Reworking a nanobody against a SnoaL-like protein

The starting design is a 118-residue nanobody that meets its target, a SnoaL-like domain-containing protein from Myxococcia, with all three binding loops.

Nanobody: QVQLQESGGGLVQPGGSLRLSCAASGSIDSIYYMGWYRQVPGKERELVATISRKDDTYFADSARGRFTISRGNAKNTVYLQMNNLKPEDTAVYYCWSLVLGRALRDTWGQGTQVTVSS

Target: MDAESSERHVRHYLDAIGRGDHAVALECFNEDATWTTPPSMPWASVFHGRQAIFDEYFAVDKGLFTTGMDSYDLEQTCVIATPTHVVVEMTHRSTGLNGKKYETDHCIVFEMRNGRIDAVREYIDSLYLQRQMID

Co-folded model of the target and the binder:
Amino acid sequence: MDAESSERHVRHYLDAIGRGDHAVALECFNEDATWTTPPSMPWASVFHGRQAIFDEYFAVDKGLFTTGMDSYDLEQTCVIATPTHVVVEMTHRSTGLNGKKYETDHCIVFEMRNGRIDAVREYIDSLYLQRQMID
Amino acid sequence: QVQLQESGGGLVQPGGSLRLSCAASGSIDSIYYMGWYRQVPGKERELVATISRKDDTYFADSARGRFTISRGNAKNTVYLQMNNLKPEDTAVYYCWSLVLGRALRDTWGQGTQVTVSS
Repeated sequence: MDAESSERHVRHYLDAIGRGDHAVALECFNEDATWTTPPSMPWASVFHGRQAIFDEYFAVDKGLFTTGMDSYDLEQTCVIATPTHVVVEMTHRSTGLNGKKYETDHCIVFEMRNGRIDAVREYIDSLYLQRQMID
Repeated sequence: QVQLQESGGGLVQPGGSLRLSCAASGSIDSIYYMGWYRQVPGKERELVATISRKDDTYFADSARGRFTISRGNAKNTVYLQMNNLKPEDTAVYYCWSLVLGRALRDTWGQGTQVTVSS
């Protein structure tokens, strides 16, 4: 898989997640894919398997934001791709179930294997998330 | 584990008021949010109102301006004051909480019936 194909796959995933097309988004991952969460958050640091990523980790947004998992306002601001890695900087905007606006930048590293997402490492401002949505 | 127990449902005429209560027990320090959803038979549960640990609130459009949500002196009790009730508010009202486990997940009460009819 070349860099252009890797980038196209990750953009396809991000478009699907943004519109709430969970079936398309789930199929973008290898079955055994992992998602590593920011280390300062109180929940588990790694989710193993695409089903656990969707059923356990992504469900956090269902409980925190008014749109839940039905849609995401994700504005991609930078994309850097190699044949094996896609790094995306994006801004996530939403409204919390505490009535507060939520707007923060993400940096997410997608590792590709066999044409699908195999490992993800997520970097966010954990202090902002904690103070804005949890405290 | 967190358990939620609702009370305060009943029959009321249009324009009337009801106050729902929800008491949480168990691992209450793991609760991040509490609130209320409602369900009409044949439809999905819908959000009504939520309250954070710091008493910040959110209301669905259908509830905003008519309902208020508050926390009791003890952190483990939440109230939904429903005013100017309408027939379309008829539903089973469920207490809901967002609870920390491996990630955040929903916990639900058993539900209390609210019926608005003349």

Numbering runs sequentially along each chain. In CDR1, Tyr33 hydrogen-bonds to the target's Asn98 and Met133 backbone. CDR2 lies along the target loop around Leu97, with its Asp56 forming a salt bridge to target Lys100. CDR3 spans the target's Pro42–Phe47 stretch and the helical residues from Glu56 to Leu64. All structures and outcomes here are computed, and none is measured.

1. True or false: Tyr58→Met + Leu104→Ser would boost predicted affinity? Tyr58 rests on target Thr66, Leu97 and Gly99, and Leu104 on target Trp43, Val60 and Leu64. False; predicted affinity falls sharply. Methionine keeps the tyrosine's partners, but serine only grazes the target, and the nanobody's Tyr33 rearranges its hydrogen bonds. Lost hydrophobic packing at 104 is a plausible cause.

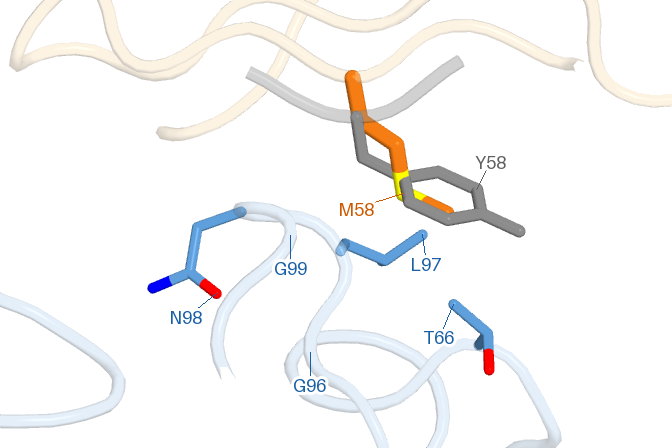
Tyr58→Met near target Thr66, Leu97 and Gly99, with the old side chain gray, the new one orange and target residues blue. Only one of the repeated predictions is pictured each time, with dashes for its possible hydrogen bonds; only those that persist from model to model count as bonds in the text.

2. Does Ala103→Ser + Leu104→Met reduce predicted binding? Ala103 sits against target Phe47, beside Leu104 on its hydrophobic patch. Yes, it reduces it greatly. Serine makes little contact, while methionine keeps target Trp43 and Val60 but trades Leu64 for Ile134. The nanobody's Leu100 also leaves Trp43. This surface may need a particular shape as well as nonpolar side chains.

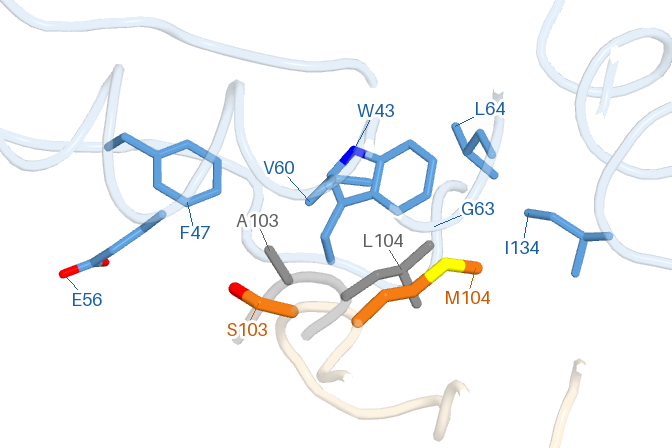
Ala103→Ser + Leu104→Met among target Trp43, Phe47, Val60, Leu64 and Ile134.

3. Would Tyr32→Leu + Leu100→Gln help or hurt the modelled interaction? Tyr32 touches target Pro42 and Ile134, and Leu100 touches target Pro42 and Trp43. Neither, really. Leu32 retains only Ile134, while Gln100 gives up Trp43 but stays against Pro42 and hydrogen-bonds to its backbone. That bond may offset the lost packing. The starting design remains the best so far.

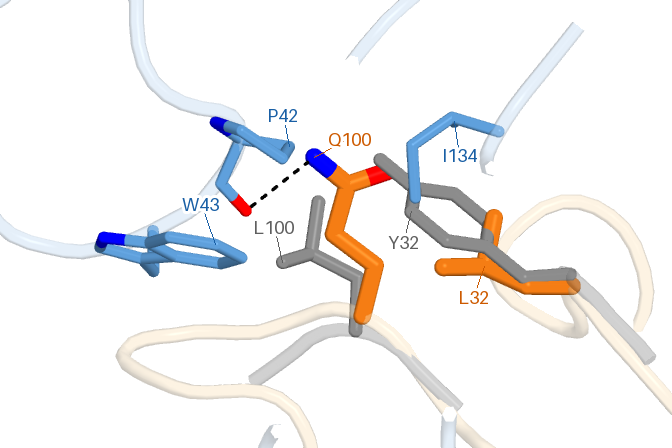
Tyr32→Leu + Leu100→Gln beside target Pro42, Trp43 and Ile134.

4. In predicted binding, is Thr50→Arg + Thr57→Tyr an improvement or a regression? Thr50 hydrogen-bonds to the backbone of target Leu97, and Thr57 skims the same loop. A severe regression, with no reliable binding pose. Both replacements are much larger than threonine and may crowd CDR2 away from the target.

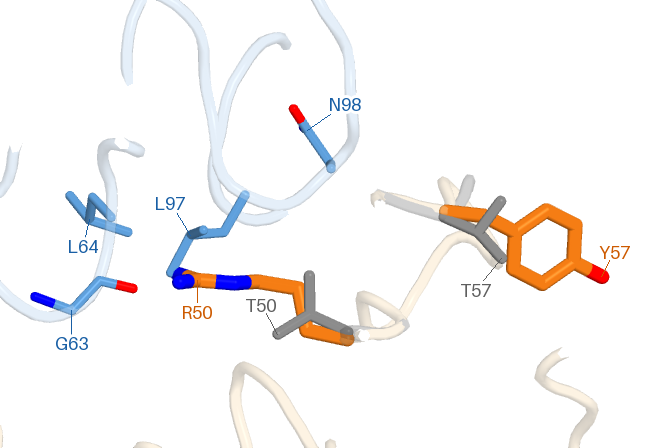
Thr50→Arg + Thr57→Tyr, laid onto the earlier design's pose, near target Leu64, Leu97 and Asn98.

5. Is the interaction likely to be reinforced by Leu100→Met + Arg102→Ile? Leu100 lies on target Pro42 and Trp43. Arg102 forms a salt bridge with target Glu56 and hydrogen-bonds to the backbones of Ala44 and Val46. No, it is predicted to be badly undermined, and the pose becomes uncertain. Isoleucine offers neither a charge nor side-chain hydrogen bonds, which could explain the loss, though methionine may contribute.

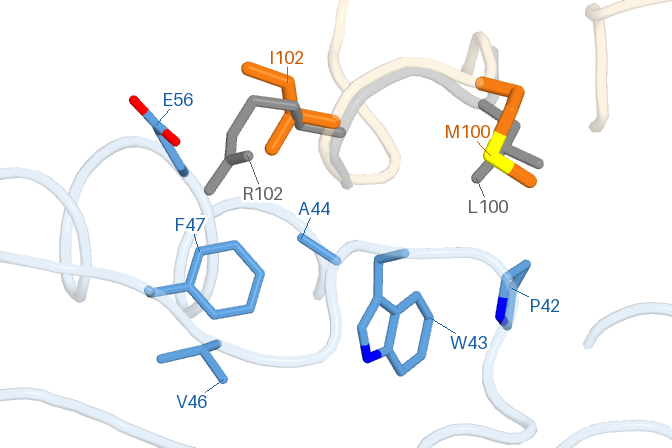
Leu100→Met + Arg102→Ile near target Pro42, Trp43, Ala44, Val46 and Glu56.

6. True or false: Tyr58→Thr + Leu104→Glu would raise computed affinity? Tyr58 covers target Thr66, Leu97 and Gly99, while Leu104 meets target Trp43, Val60 and Leu64. False; it drops steeply, and no convincing complex emerges. Threonine has far less surface to offer, and glutamate would bring a charge to a greasy patch. Either could be responsible.

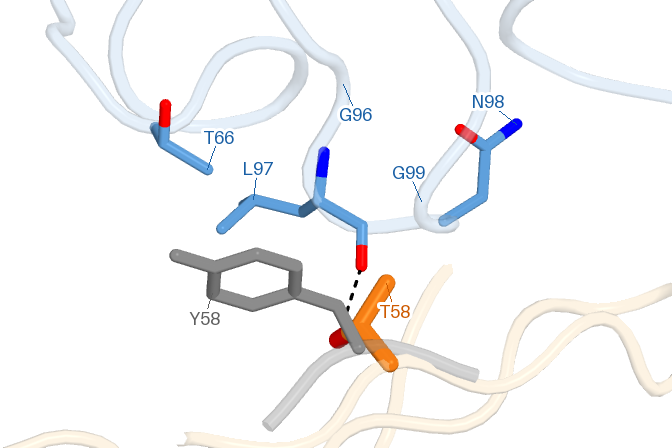
Tyr58→Thr near target Thr66, Leu97 and Gly99.

7. Does Lys54→Gly + Leu98→Ser weaken predicted binding? Lys54 leans on target Asp135, and Leu98 on target Gly63 and Leu64. No, it strengthens it, and this becomes the best design so far, carrying both substitutions forward. Gly54 hardly reaches Asp135, but Ser98 hydrogen-bonds to the Gly63 backbone. The nanobody's Trp96 and Leu104 also settle against Gly63, and its Thr50 against target Leu97. Glycine leaves a helix backbone accessible, so a small polar partner may allow a closer fit, although the two substitutions' effects cannot be separated.

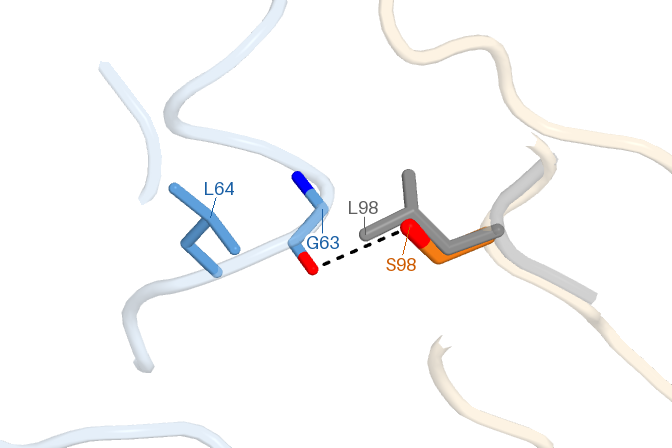
Leu98→Ser beside target Gly63 and Leu64.

8. Would Leu100→Arg + Arg102→Trp help or hurt predicted binding? Leu100 rests on target Pro42 and Trp43, and in the current model Arg102 makes a backbone-to-backbone hydrogen bond with target Ala44. Hurt, and badly. Trp102 keeps that bond and touches Ala44 and Phe47. Arg100 hydrogen-bonds to the Pro42 backbone but loses leucine's packing, and the nanobody's Tyr32 leaves Pro42 too. Reduced cover over that proline may matter, but the contacts do not fully explain so large a drop.

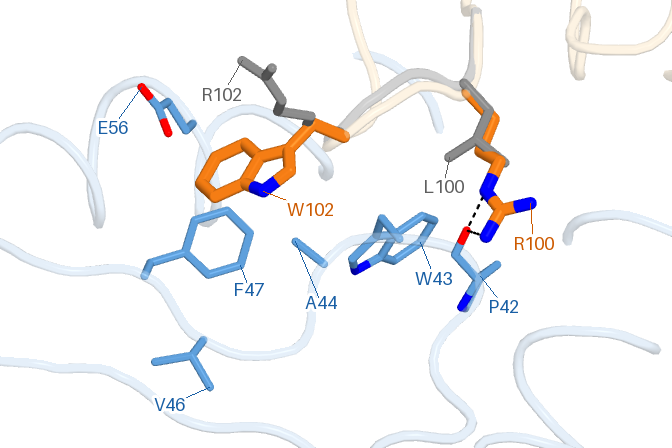
Leu100→Arg + Arg102→Trp near target Pro42, Trp43, Ala44 and Phe47.

9. Is Thr50→Leu + Gly54→Ser a predicted improvement or a regression against the best design so far? Thr50 both nestles against and hydrogen-bonds to target Leu97, while Gly54 just brushes target Asp135. A large regression, leaving no trustworthy pose. Leucine is bulkier than threonine and lacks its hydroxyl, which probably counts against it so near the target's backbone.

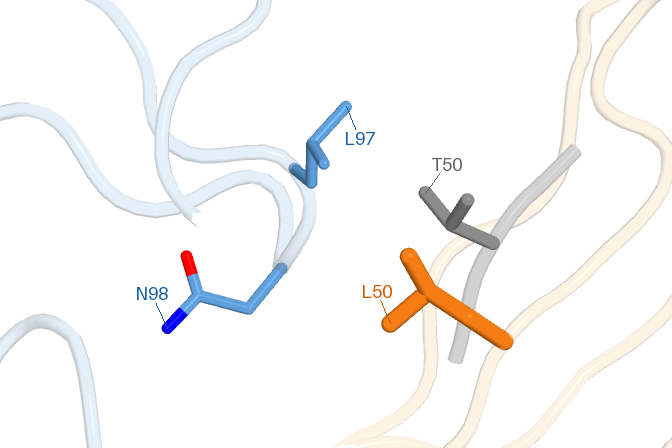
Thr50→Leu beside target Leu97 and Asn98.

10. Is Ser52→Thr + Gly54→Glu likely to reinforce the interaction? Ser52 has only a glancing contact with target Asn98, as Gly54 does with target Asp135. No, the prediction is far weaker, and the nanobody finds no dependable placement. Such light contacts explain little, though glutamate might repel Asp135, or either change might reshape CDR2.

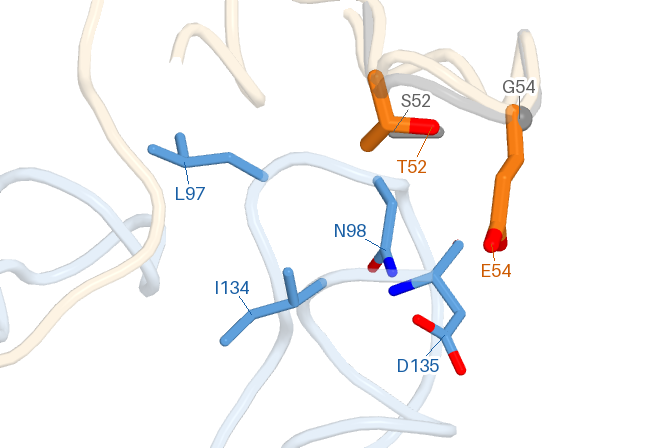
Ser52→Thr + Gly54→Glu, laid onto the earlier design's pose, near target Asn98 and Asp135.

11. True or false: Gly54→Asp + Thr57→Ile would lift predicted affinity? Gly54 sits near target Asp135, and Thr57 at the fringe of the target's Leu97–Gly99 loop. False; it goes far down, with no credible pose. Charge repulsion is again possible, but neutral serine at 54 also appeared in a poor design, so loop shape or the accompanying substitutions may matter as much.

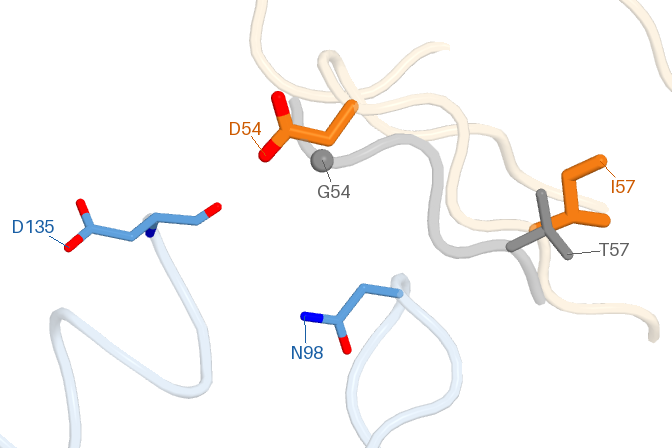
Gly54→Asp + Thr57→Ile near target Asn98 and Asp135.

12. Does Thr50→Lys + Leu100→Ala reduce computed binding? Thr50 holds the backbone of target Leu97, and Leu100 covers target Pro42 and Trp43. Yes, drastically, and the pose is left in doubt. Alanine removes most of a hydrophobic side chain, while lysine, like arginine and leucine before it, may be too large for position 50.

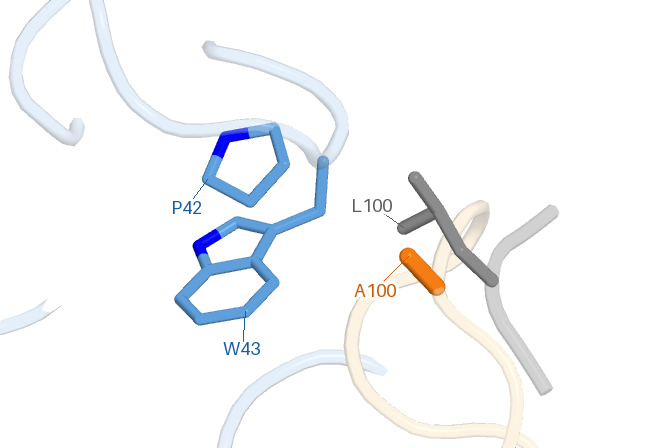
Leu100→Ala, laid onto the earlier design's pose, beside target Pro42 and Trp43.

13. Would Tyr58→Thr + Arg102→Thr help or hurt the predicted interaction? Tyr58 now spans target Thr66, Thr95, Leu97 and Gly99, and Arg102 pairs backbones with target Ala44. Hurt, severely, with no well-defined pose. Trading long side chains for short, branched ones may loosen the grip of CDR2 and CDR3 together.

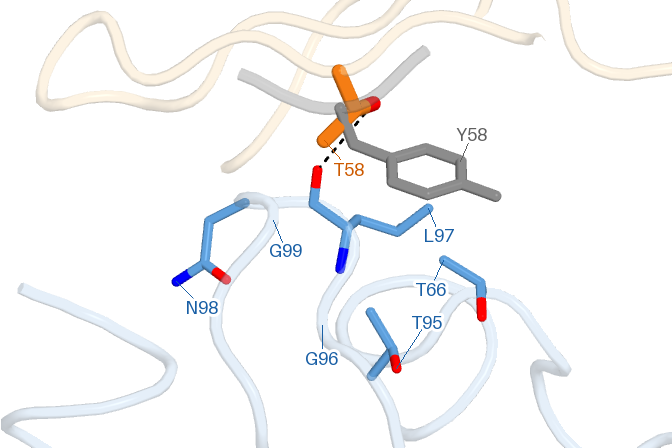
Tyr58→Thr near target Thr66, Thr95, Leu97 and Gly99.

14. In modelled binding, is Tyr58→Leu + Ala103→Ile an improvement or a regression? Tyr58 reaches from target Thr66 to the loop around Leu97, and Ala103 touches target Phe47. A regression. Leu58 keeps Leu97 and Gly99 but loses Thr66 and Thr95. Ile103 adds target Glu56, yet the nanobody's Tyr32 and Leu100 lose target Pro42, and its Trp96 loses Gly63. Leucine may lack the ring's reach, and isoleucine may nudge CDR3 aside.

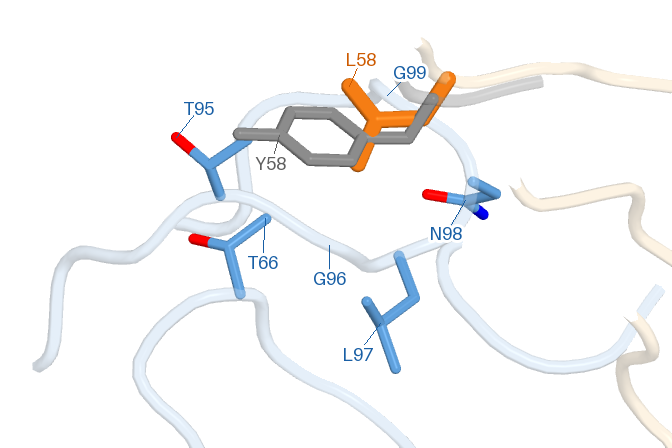
Tyr58→Leu near target Thr66, Thr95, Leu97 and Gly99.

15. Is the interaction likely to be reinforced by Tyr32→Ile + Asp106→Glu? Tyr32 touches target Pro42 and Ile134, while Asp106 scarcely reaches target Lys62. Yes, it is predicted to be reinforced, and both substitutions are kept. Ile32 holds on to Ile134 alone, and Glu106 now rests against Lys62. Glutamate's extra length may bring it closer to that positive side chain, though neither substitution is tested alone.

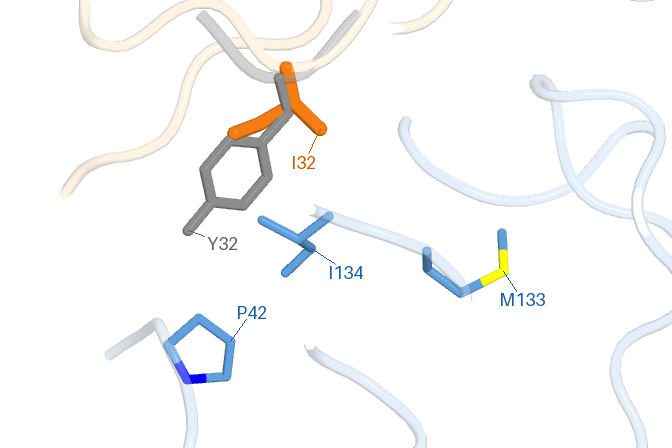
Tyr32→Ile near target Pro42, Met133 and Ile134.

The best design overall is this last one, combining Tyr32→Ile + Lys54→Gly + Leu98→Ser + Asp106→Glu. Its interface is modelled with confidence, and its predicted binding is far better than the start's.

Final sequence: QVQLQESGGGLVQPGGSLRLSCAASGSIDSIIYMGWYRQVPGKERELVATISRGDDTYFADSARGRFTISRGNAKNTVYLQMNNLKPEDTAVYYCWSSVLGRALRETWGQGTQVTVSS

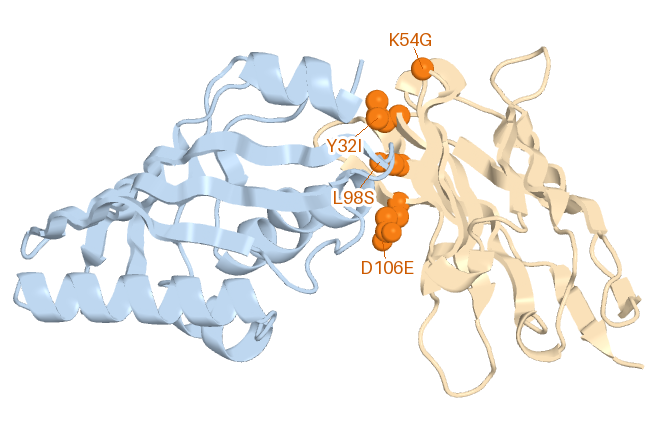
The final complex, with the target pale blue, the nanobody pale orange and the side chains that differ from the start shown as orange spheres.

So what does this target want? Because the substitutions come in pairs, each preference is an inference. Around the target's Leu97 loop, the predictions favor a small hydrogen-bonding threonine at nanobody position 50 and a broad tyrosine ring at 58. Nanobody Tyr33 and Asp56, never varied, supply polar links to target Asn98 and Lys100.

Along the target's helix, they favor a small polar residue at nanobody position 98 facing Gly63, leucine at 104 over Val60 and Leu64, and glutamate at 106 toward Lys62. They also favor keeping nanobody Ala103 small and retaining Arg102, which in the final model bonds to target Ala44, Val46 and Glu56. Position 100 suits a side chain that covers target Pro42, either leucine or possibly glutamine, and an aliphatic residue at 32 appears sufficient against target Ile134.

The predictions argue against larger residues at nanobody position 50, smaller ones at 58, polar or charged ones at 104 and replacing Arg102. Once glycine is at 54, they favor leaving it there and keeping acidic side chains away from target Asp135.